Target, an Rha family transcriptional regulator from Oscillospiraceae (possibly a single domain): MDDIKNYNPAEAETLDSREVAEMVGKQHKHLLRDINGYIENMKQGTEPKVGLSAAELKIEPSEFFIPSTYTDSTGRELPCFLVTKKGCEFIANKLTGEKGTKFTHLISLLFLIH

Starting nanobody: QVQLVETGGGLVQAGGSLRLSCAASGRTTNFLPLAWFRQAPGTEREFVALILRHDTTFYADSVKGRFVISRDNDKNMAYLQMNSLKSEDTAIYYCGAFNLDNPGVGGLFDSFAYWGQGTQVTVSS

Folding the sequences together gives this model.
């Protein structure tokens, strides 16, 4: 199964995880830790579900979070993710209260542009 | 409280170029998403381009490939490089800043809390 295409940043179908971190009011390193945890849960099938794994359900973490890098002000390459619309919705579902409402509204506006 | 001032408008021949600038001042320590909108007489204000703090950009289909939005966070400036100008690009161009702390209910336009007074761009045939 190779239905997940390589991401093209110019397409604006994703948000850099640094942008997402600012929108949700988290430090980027903390958001990266959260996303890595979400990816691990997706890979393991997460639950004692009867008879199904993530592979059998065809859950691909890259449909949500695409590993990438950015260059910091000192020229160092550092990790980030390109967060898809599904990834933004997943993150929004983990937020509560006003933060969740604000973030959901923002991502709907940004993805509505295209 | 943020104040925005657009400059760089003027009269230009079709096929020519202009560079618009938007200077932000006031409480800009968390540099907000910035956008350009435009309005021709008898029309509603139309989205042109948006730039986020880490240089993620969005463009209206009508300007894609001809216009380039950029920003300089150290100077609190945003820029719109307009190339290959056409008569239908004639409009007042407005710089707006997105309100991350209090996004309203409604569309993209309603989410911008701060606006400049606009700068006229006129493209002659």
């Amino acid at each position: 199964m190779d239905d997940i295409k390589n991401y093209n940043p110019a397409e604006a179908e994703t948000l850099d995880s640094r942008e997402v971190a600012e929108m949700v009011g988290k430090q980027h390193k903390h958001l990266l830790r959260d996303i890595n945890g979400y990816i691990e849960n997706m890979k393991q099938g997460t639950e004692p579900k009867v008879g199904l794994s993530a592979a059998e359900l065809k859950i691909e973490p890259s449909e949500f979070f695409i590993p990438s890098t950015y260059t910091d002000s000192t020229g160092r390459e550092l990790p980030c993710f390109l967060v898809t619309k599904k990834g933004c919705e997943f993150i929004a579902n983990k937020l509560t209260g006003e933060k969740g409402t604000k973030f959901t509204h923002l991502i709907s506006l940004l993805f509505l542009i295209h | 409280q943020v104040q925005l001032v657009e400059t760089g408008g003027g009269l230009v021949q079709a096929g020519g170029s202009l560079r618009l600038s938007c200077a932000a001042s006031g409480r800009t320590t968390n540099f907000l998403p910035l956008a350009w909108f435009r309005q021709a007489p008898g029309t509603e204000r139309e989205f042109v381009a948006l730039i986020l703090r880490h240089d993620t950009t969005f463009y209206a289909d009508s300007v894609k490939g001809r216009f380039v939005i950029s920003r300089d966070n150290d100077k609190n400036m945003a820029y719109l490089q307009m190339n290959s100008l056409k008569s239908e690009d004639t409009a007042i161009y407005y710089c707006g800043a997105f309100n991350l702390d209090n996004p309203g209910v409604g569309g993209l336009f309603d989410s911008f809390a701060y606006w400049g007074q606009g700068t006229q761009v006129t493209v002659s045939s």

The site comprised a helical stretch of the target around E19 and E22, met by the nanobody's CDR2, and another from K102 to I113, met mainly by CDR3. Numbering is sequential along each chain rather than following an antibody scheme. All structures and effects described here were computed, and none was measured. Each variant was compared with the parent sequence, the best design up to that point, and all substitutions were in the binder.

## Variant 1: H54F, L100I, S111Q

In CDR2, H54 lay against target R18 and E19 and hydrogen-bonded to E22. In CDR3, L100 touched target L106, while S111 grazed H105 and L109. The modelled interaction became stronger, and all three substitutions were kept. F54 retained the packing and a backbone bond to target E19 but lost the E22 bond. I100 reached target M23, and Q111 rested on L109. Added packing may have helped, though no single substitution could be credited.

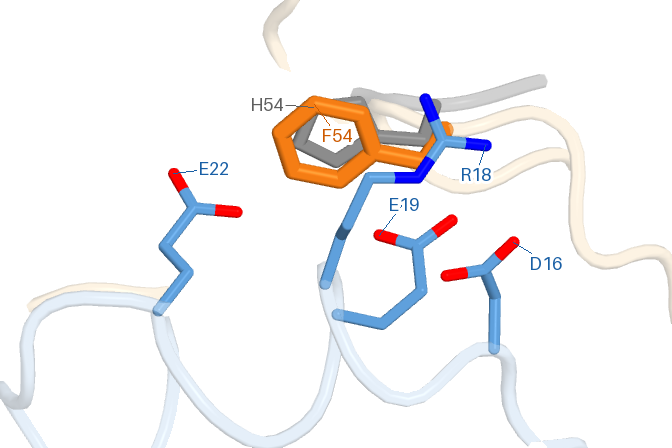
H54F near target R18, E19 and E22, with the old side chain gray, the new one orange and target residues blue. In every panel, a dashed line is a polar contact in that particular model; only those that persist from model to model count as bonds in the text.

## Variant 2: P103V

P103 in CDR3 contacted target K102 and L106. Valine strengthened the modelled interaction and was carried forward. It touched only target L106, which binder I100 now also reached. Removing the proline ring may have let the loop settle around this leucine.

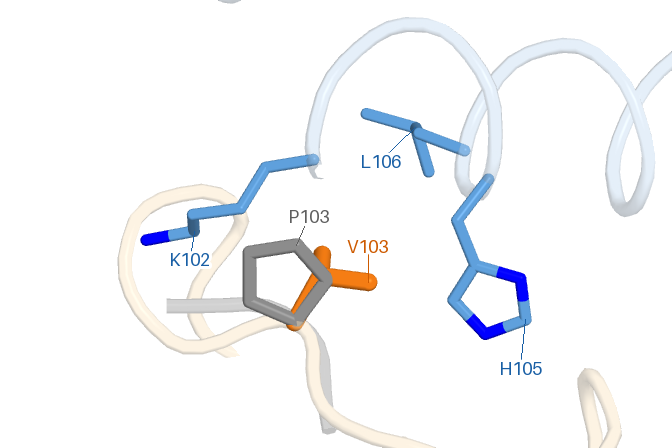
P103V with target K102, H105 and L106.

## Variant 3: F54H, V103S, Q111Y

F54 sat on target R18 and E19, V103 on L106, and Q111 on L109. The modelled interaction weakened. H54 gained a hydrogen bond to target R18 and Y111 one to H105, but S103 had no lasting contact. Losing the nonpolar groups at 54 or 103 possibly outweighed the new bonds.

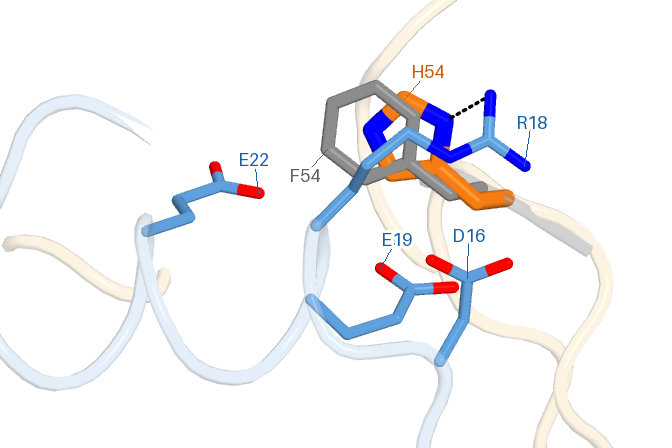
F54H with target R18, E19 and E22.

## Variant 4: T56Y, I100V

T56 in CDR2 touched target L15 and hydrogen-bonded to E19 and the D16 backbone. I100 lay against target E22, M23 and L106. This pair made the modelled interaction much weaker, and no reliable complex emerged. Tyrosine may have disrupted the threonine's short-range bonds, or valine may have been too short.

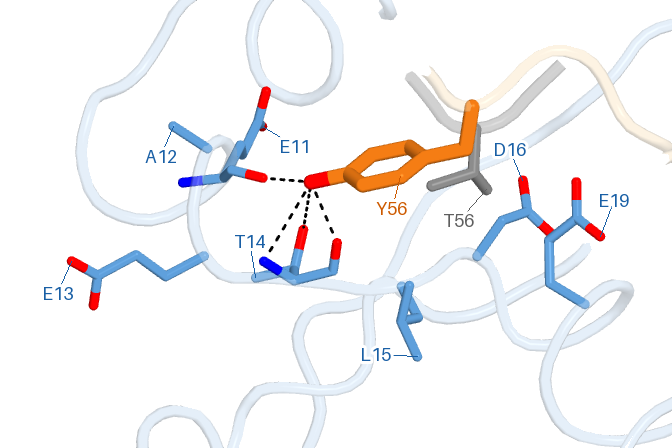
T56Y with target L15, D16 and E19.

## Variant 5: F54D, I100A

F54 covered target R18 and E19, and I100 spanned E22, M23 and L106. The modelled interaction was far weaker, with the binder's placement uncertain. Aspartate would bring negative charge near target E19 and E22, and alanine would remove most of a hydrophobic side chain. Either could have been responsible.

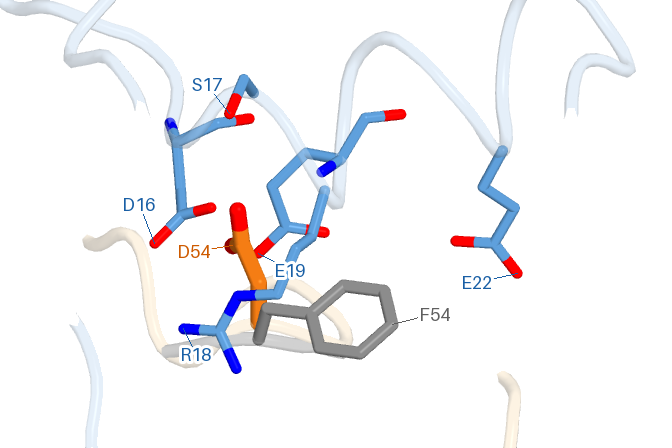
F54D, overlaid on the parent's pose, with target R18, E19 and E22.

## Variant 6: D55S

D55 in CDR2 hydrogen-bonded to target E19 through its backbone. With serine the modelled interaction grew stronger, and this became the parent sequence. The backbone bond persisted, and binder F98 gained contact with target L106. Removing a carboxylate beside an acidic patch probably eased repulsion.

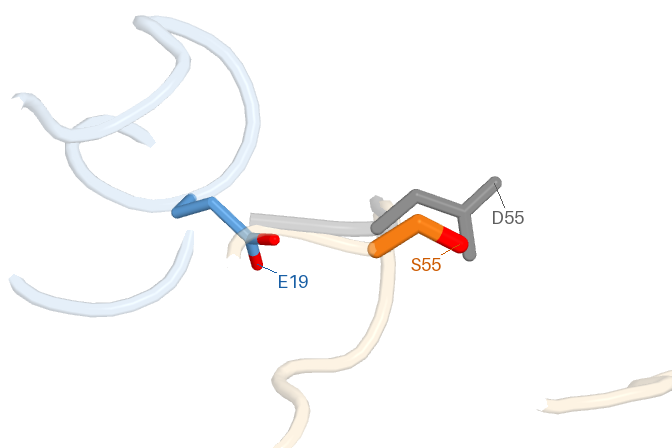
D55S with target E19.

## Variant 7: F58S

The ring of F58 in CDR2 rested on target E13, L15, L110 and I113. Serine weakened the modelled interaction sharply. Of those contacts only I113 remained, and the nanobody shifted position. The ring apparently anchored the binder on a largely hydrophobic patch that a small polar side chain could not cover.

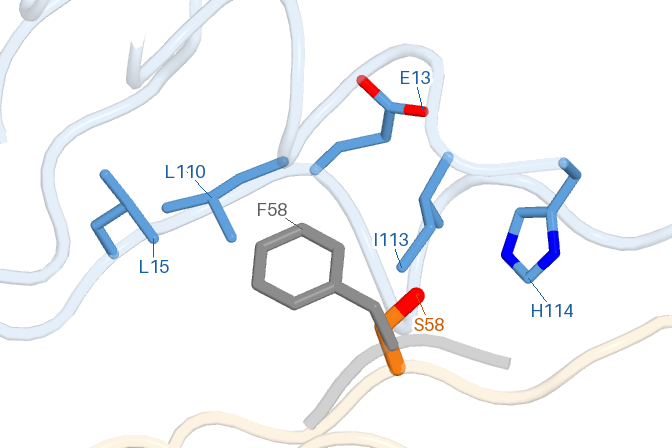
F58S with target E13, L15, L110 and I113.

## Variant 8: G107T

G107 in CDR3 only brushed target L109. The modelled interaction was essentially unchanged, and the parent sequence was retained. Threonine was equally peripheral, which may explain the tolerance, although binder G106 lost a backbone bond to target H105.

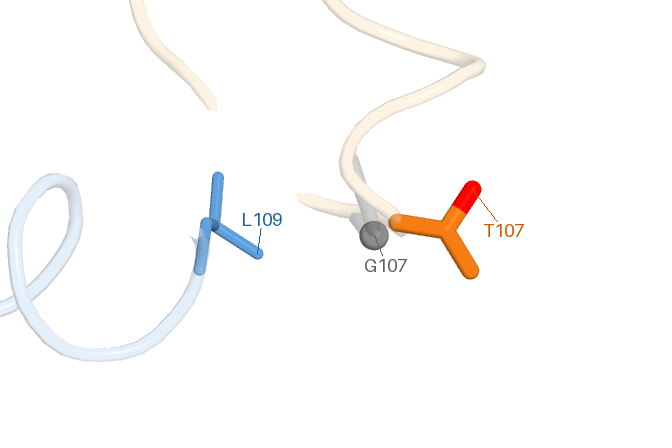
G107T with target L109.

## Variant 9: G104P

G104 in CDR3 formed a backbone hydrogen bond to target H105. Proline gave a weaker modelled interaction. That bond survived, but the one from the backbone of binder D101 to target K102 disappeared. The rigid ring may have restricted a loop shape that glycine allowed.

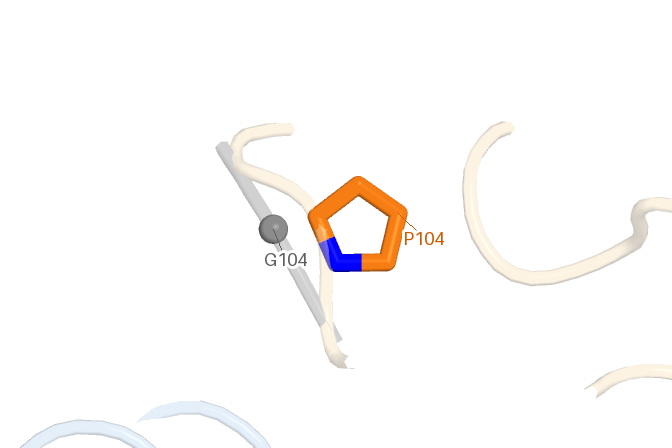
G104P, with no target residue near enough to be drawn.

## Variant 10: L50E, F58H

L50 in CDR2 lay at the fringe of target L110 and I113, both of which F58 contacted along with E13 and L15. The modelled interaction became much weaker, and no dependable binding geometry was found. A charge and a more polar ring probably suited this hydrophobic surface poorly, though their effects were not separated.

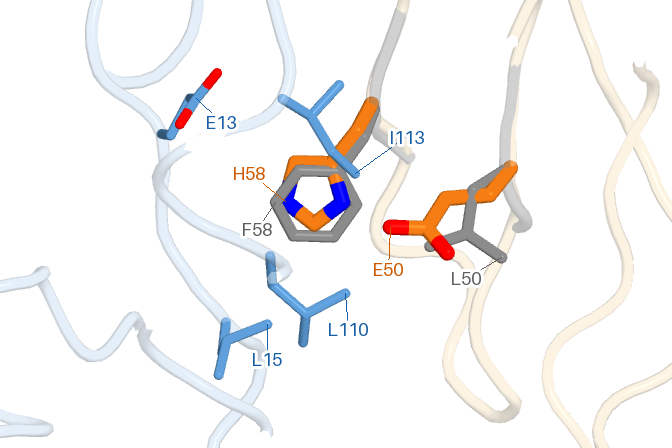
L50E and F58H, overlaid on the parent's pose, with target L15, L110 and I113.

## Variant 11: L52I, Y59W

In CDR2, L52 leaned on target E19, and Y59 skimmed I113 and H114. Together the substitutions weakened the modelled interaction. I52 still met target E19, W59 stayed marginal, and binder F58 added target F111. These contacts did not explain the decline.

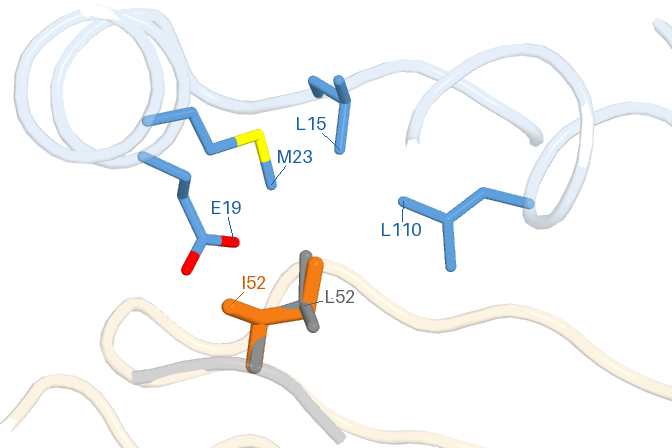
L52I with target L15, E19, M23 and L110.

## Variant 12: L52F, D101N

L52 touched only target E19, and the backbone of D101 in CDR3 bonded to K102. A stronger modelled interaction followed, and both substitutions entered the parent sequence. F52 extended from target E19 to M23 and L110, bridging the two helical stretches. N101 made only glancing contact with target E22 and K102, while framework D61 gained a hydrogen bond to target H114. Better hydrophobic filling and one less negative charge were both plausible causes.

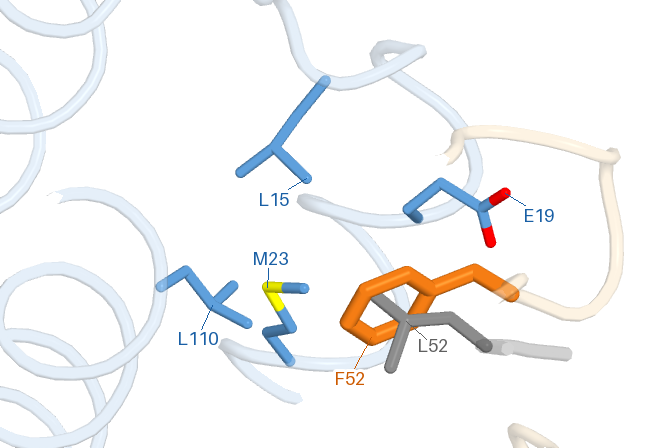
L52F with target L15, E19, M23 and L110.

## Variant 13: F52Y, F98K, G107A

F52 contacted target E19, M23 and L110. In CDR3, F98 rested on target L106 and G107 grazed L109. The modelled interaction was greatly weakened, leaving no trustworthy pose. A hydroxyl at 52 or a charge at 98 may have been costly among nonpolar neighbours. Alanine seemed a less likely cause, since 107 had tolerated threonine.

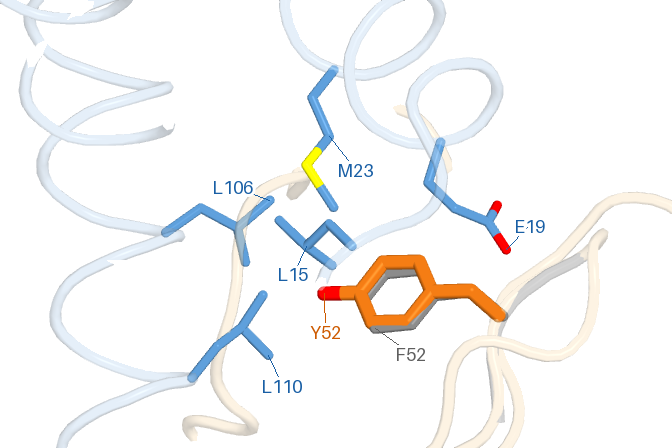
F52Y, overlaid on the parent's pose, with target E19, M23 and L110.

## Variant 14: F52I

Here F52, lying across target E19, M23 and L110, was replaced alone. The modelled interaction became far weaker. Like leucine before it, isoleucine reached only target E19, and binder G106 lost its bond to target H105. This supported the inference that the phenyl ring filled space that the shorter side chains could not.

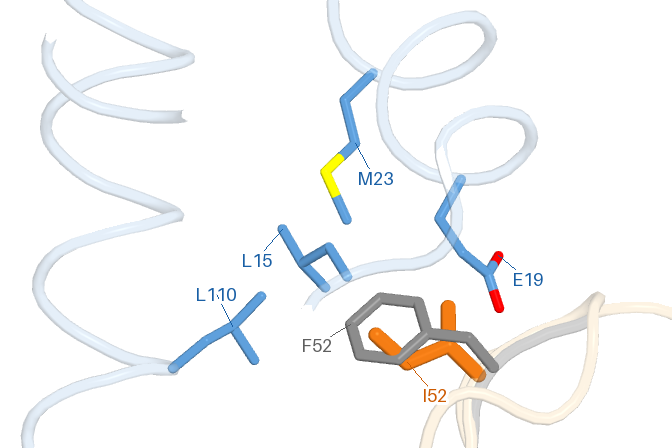
F52I with target L15, E19, M23 and L110.

## Variant 15: Y59G

Y59 made only fleeting contact with target E13 and H114. Glycine left the modelled interaction about the same and was not adopted. The position stayed at the margin, suggesting that its ring contributed little, unlike that of neighbouring F58.

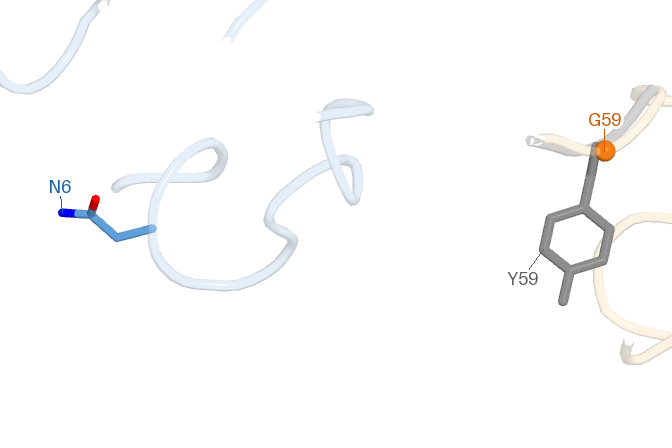
Y59G with target N6.

## Variant 16: T56Y, G107E

T56 touched target L15 and bonded to E19 and the D16 backbone, while G107 lay at the edge of L109. The modelled interaction weakened greatly. Y56 spread onto target Y7 and T14, bonding to the latter, but lost the bonds to D16 and E19. Binder S55 also lost its E19 bond, and E107 remained peripheral. Both variants containing T56Y had fared badly, which implicated the lost bonding network, although neither isolated it.

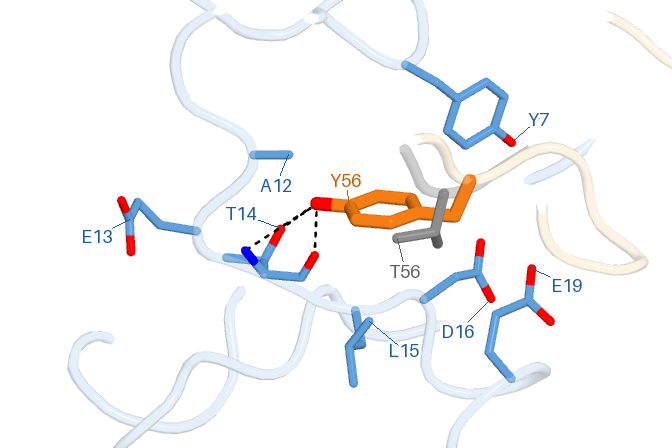
T56Y with target Y7, T14, L15, D16 and E19.

## Variant 17: F54Y

F54 lay on target R18 and E19. Tyrosine made no appreciable difference to the modelled interaction, so phenylalanine stayed. Y54 preserved these contacts and added target D16, while binder D61 lost its bond to target H114. The shared ring presumably provided the useful packing.

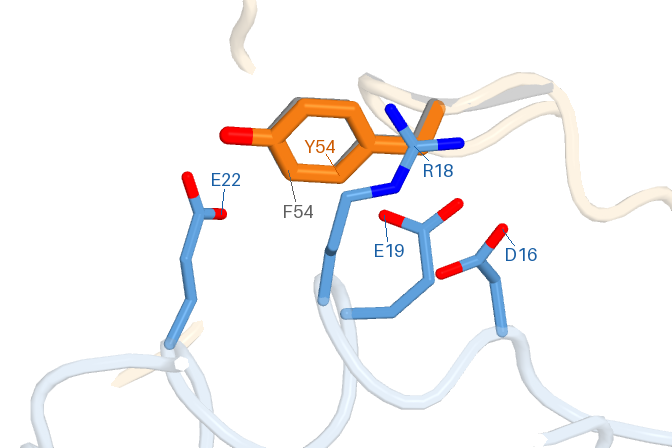
F54Y with target D16, R18 and E19.

## Variant 18: R53G

R53 in CDR2 formed a salt bridge with target E22. The modelled interaction was much weaker with glycine, which only skimmed target E19. Loss of the charge pair was the likely cause, perhaps compounded by a looser loop.

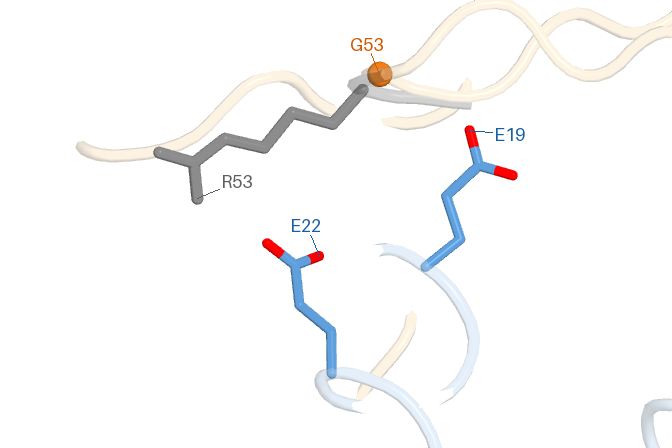
R53G with target E19 and E22.

## Variant 19: V105L

Binder V105 in CDR3 made marginal contact with target H105. The modelled interaction held roughly steady, and leucine was not kept. It engaged the histidine no more closely, so its extra bulk apparently went unused. Binder D61 again lost its bond to target H114.

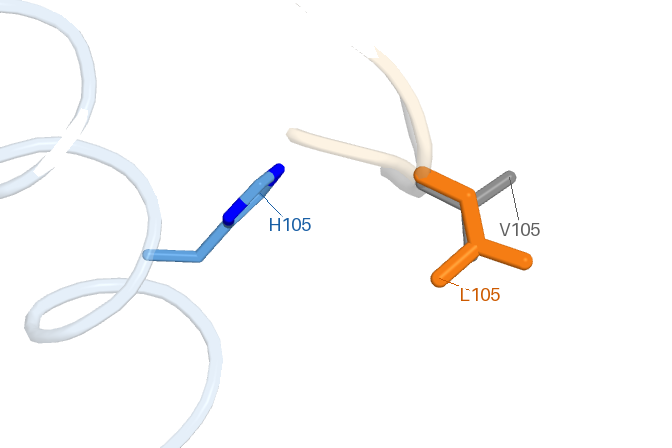
V105L with target H105.

## Final design and target preferences

The best design overall was variant 12: QVQLVETGGGLVQAGGSLRLSCAASGRTTNFLPLAWFRQAPGTEREFVALIFRFSTTFYADSVKGRFVISRDNDKNMAYLQMNSLKSEDTAIYYCGAFNINNVGVGGLFDQFAYWGQGTQVTVSS

It carried L52F, H54F, D55S, L100I, D101N, P103V and S111Q. Its modelled interaction was far stronger than that of the starting nanobody, and its interface was predicted with confidence.

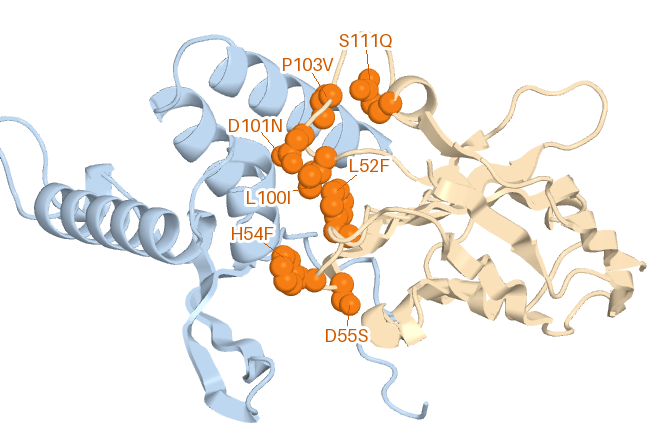
The final complex, with the target pale blue, the binder pale orange and side chains that differ from the start as orange spheres.

The predictions favored hydrophobic cover of the target's nonpolar surface. Binder F52 reached target M23 and L110, and F58 lay across L15, L110, F111 and I113. Replacing either ring alone with a smaller side chain was very costly. Binder F98 and V103 covered target L106 and I100 met M23, although the evidence for 98 and 100 came only from combined substitutions.

At the target's acidic patch, the predictions favored arginine at binder position 53 to pair with E22, phenylalanine or tyrosine at 54 over R18 and E19, and neutral serine at 55. They also supported keeping T56 for its bonds to target D16 and E19, and glycine at 104 in the loop beside target H105. Binder positions 59, 105 and 107 tolerated the single substitutions tried but gained nothing from them. The modelled results argued against acidic residues near target E19 and E22, polar or charged groups on the hydrophobic patch, proline at 104, and bulk at 56 that gained contacts at the expense of existing hydrogen bonds.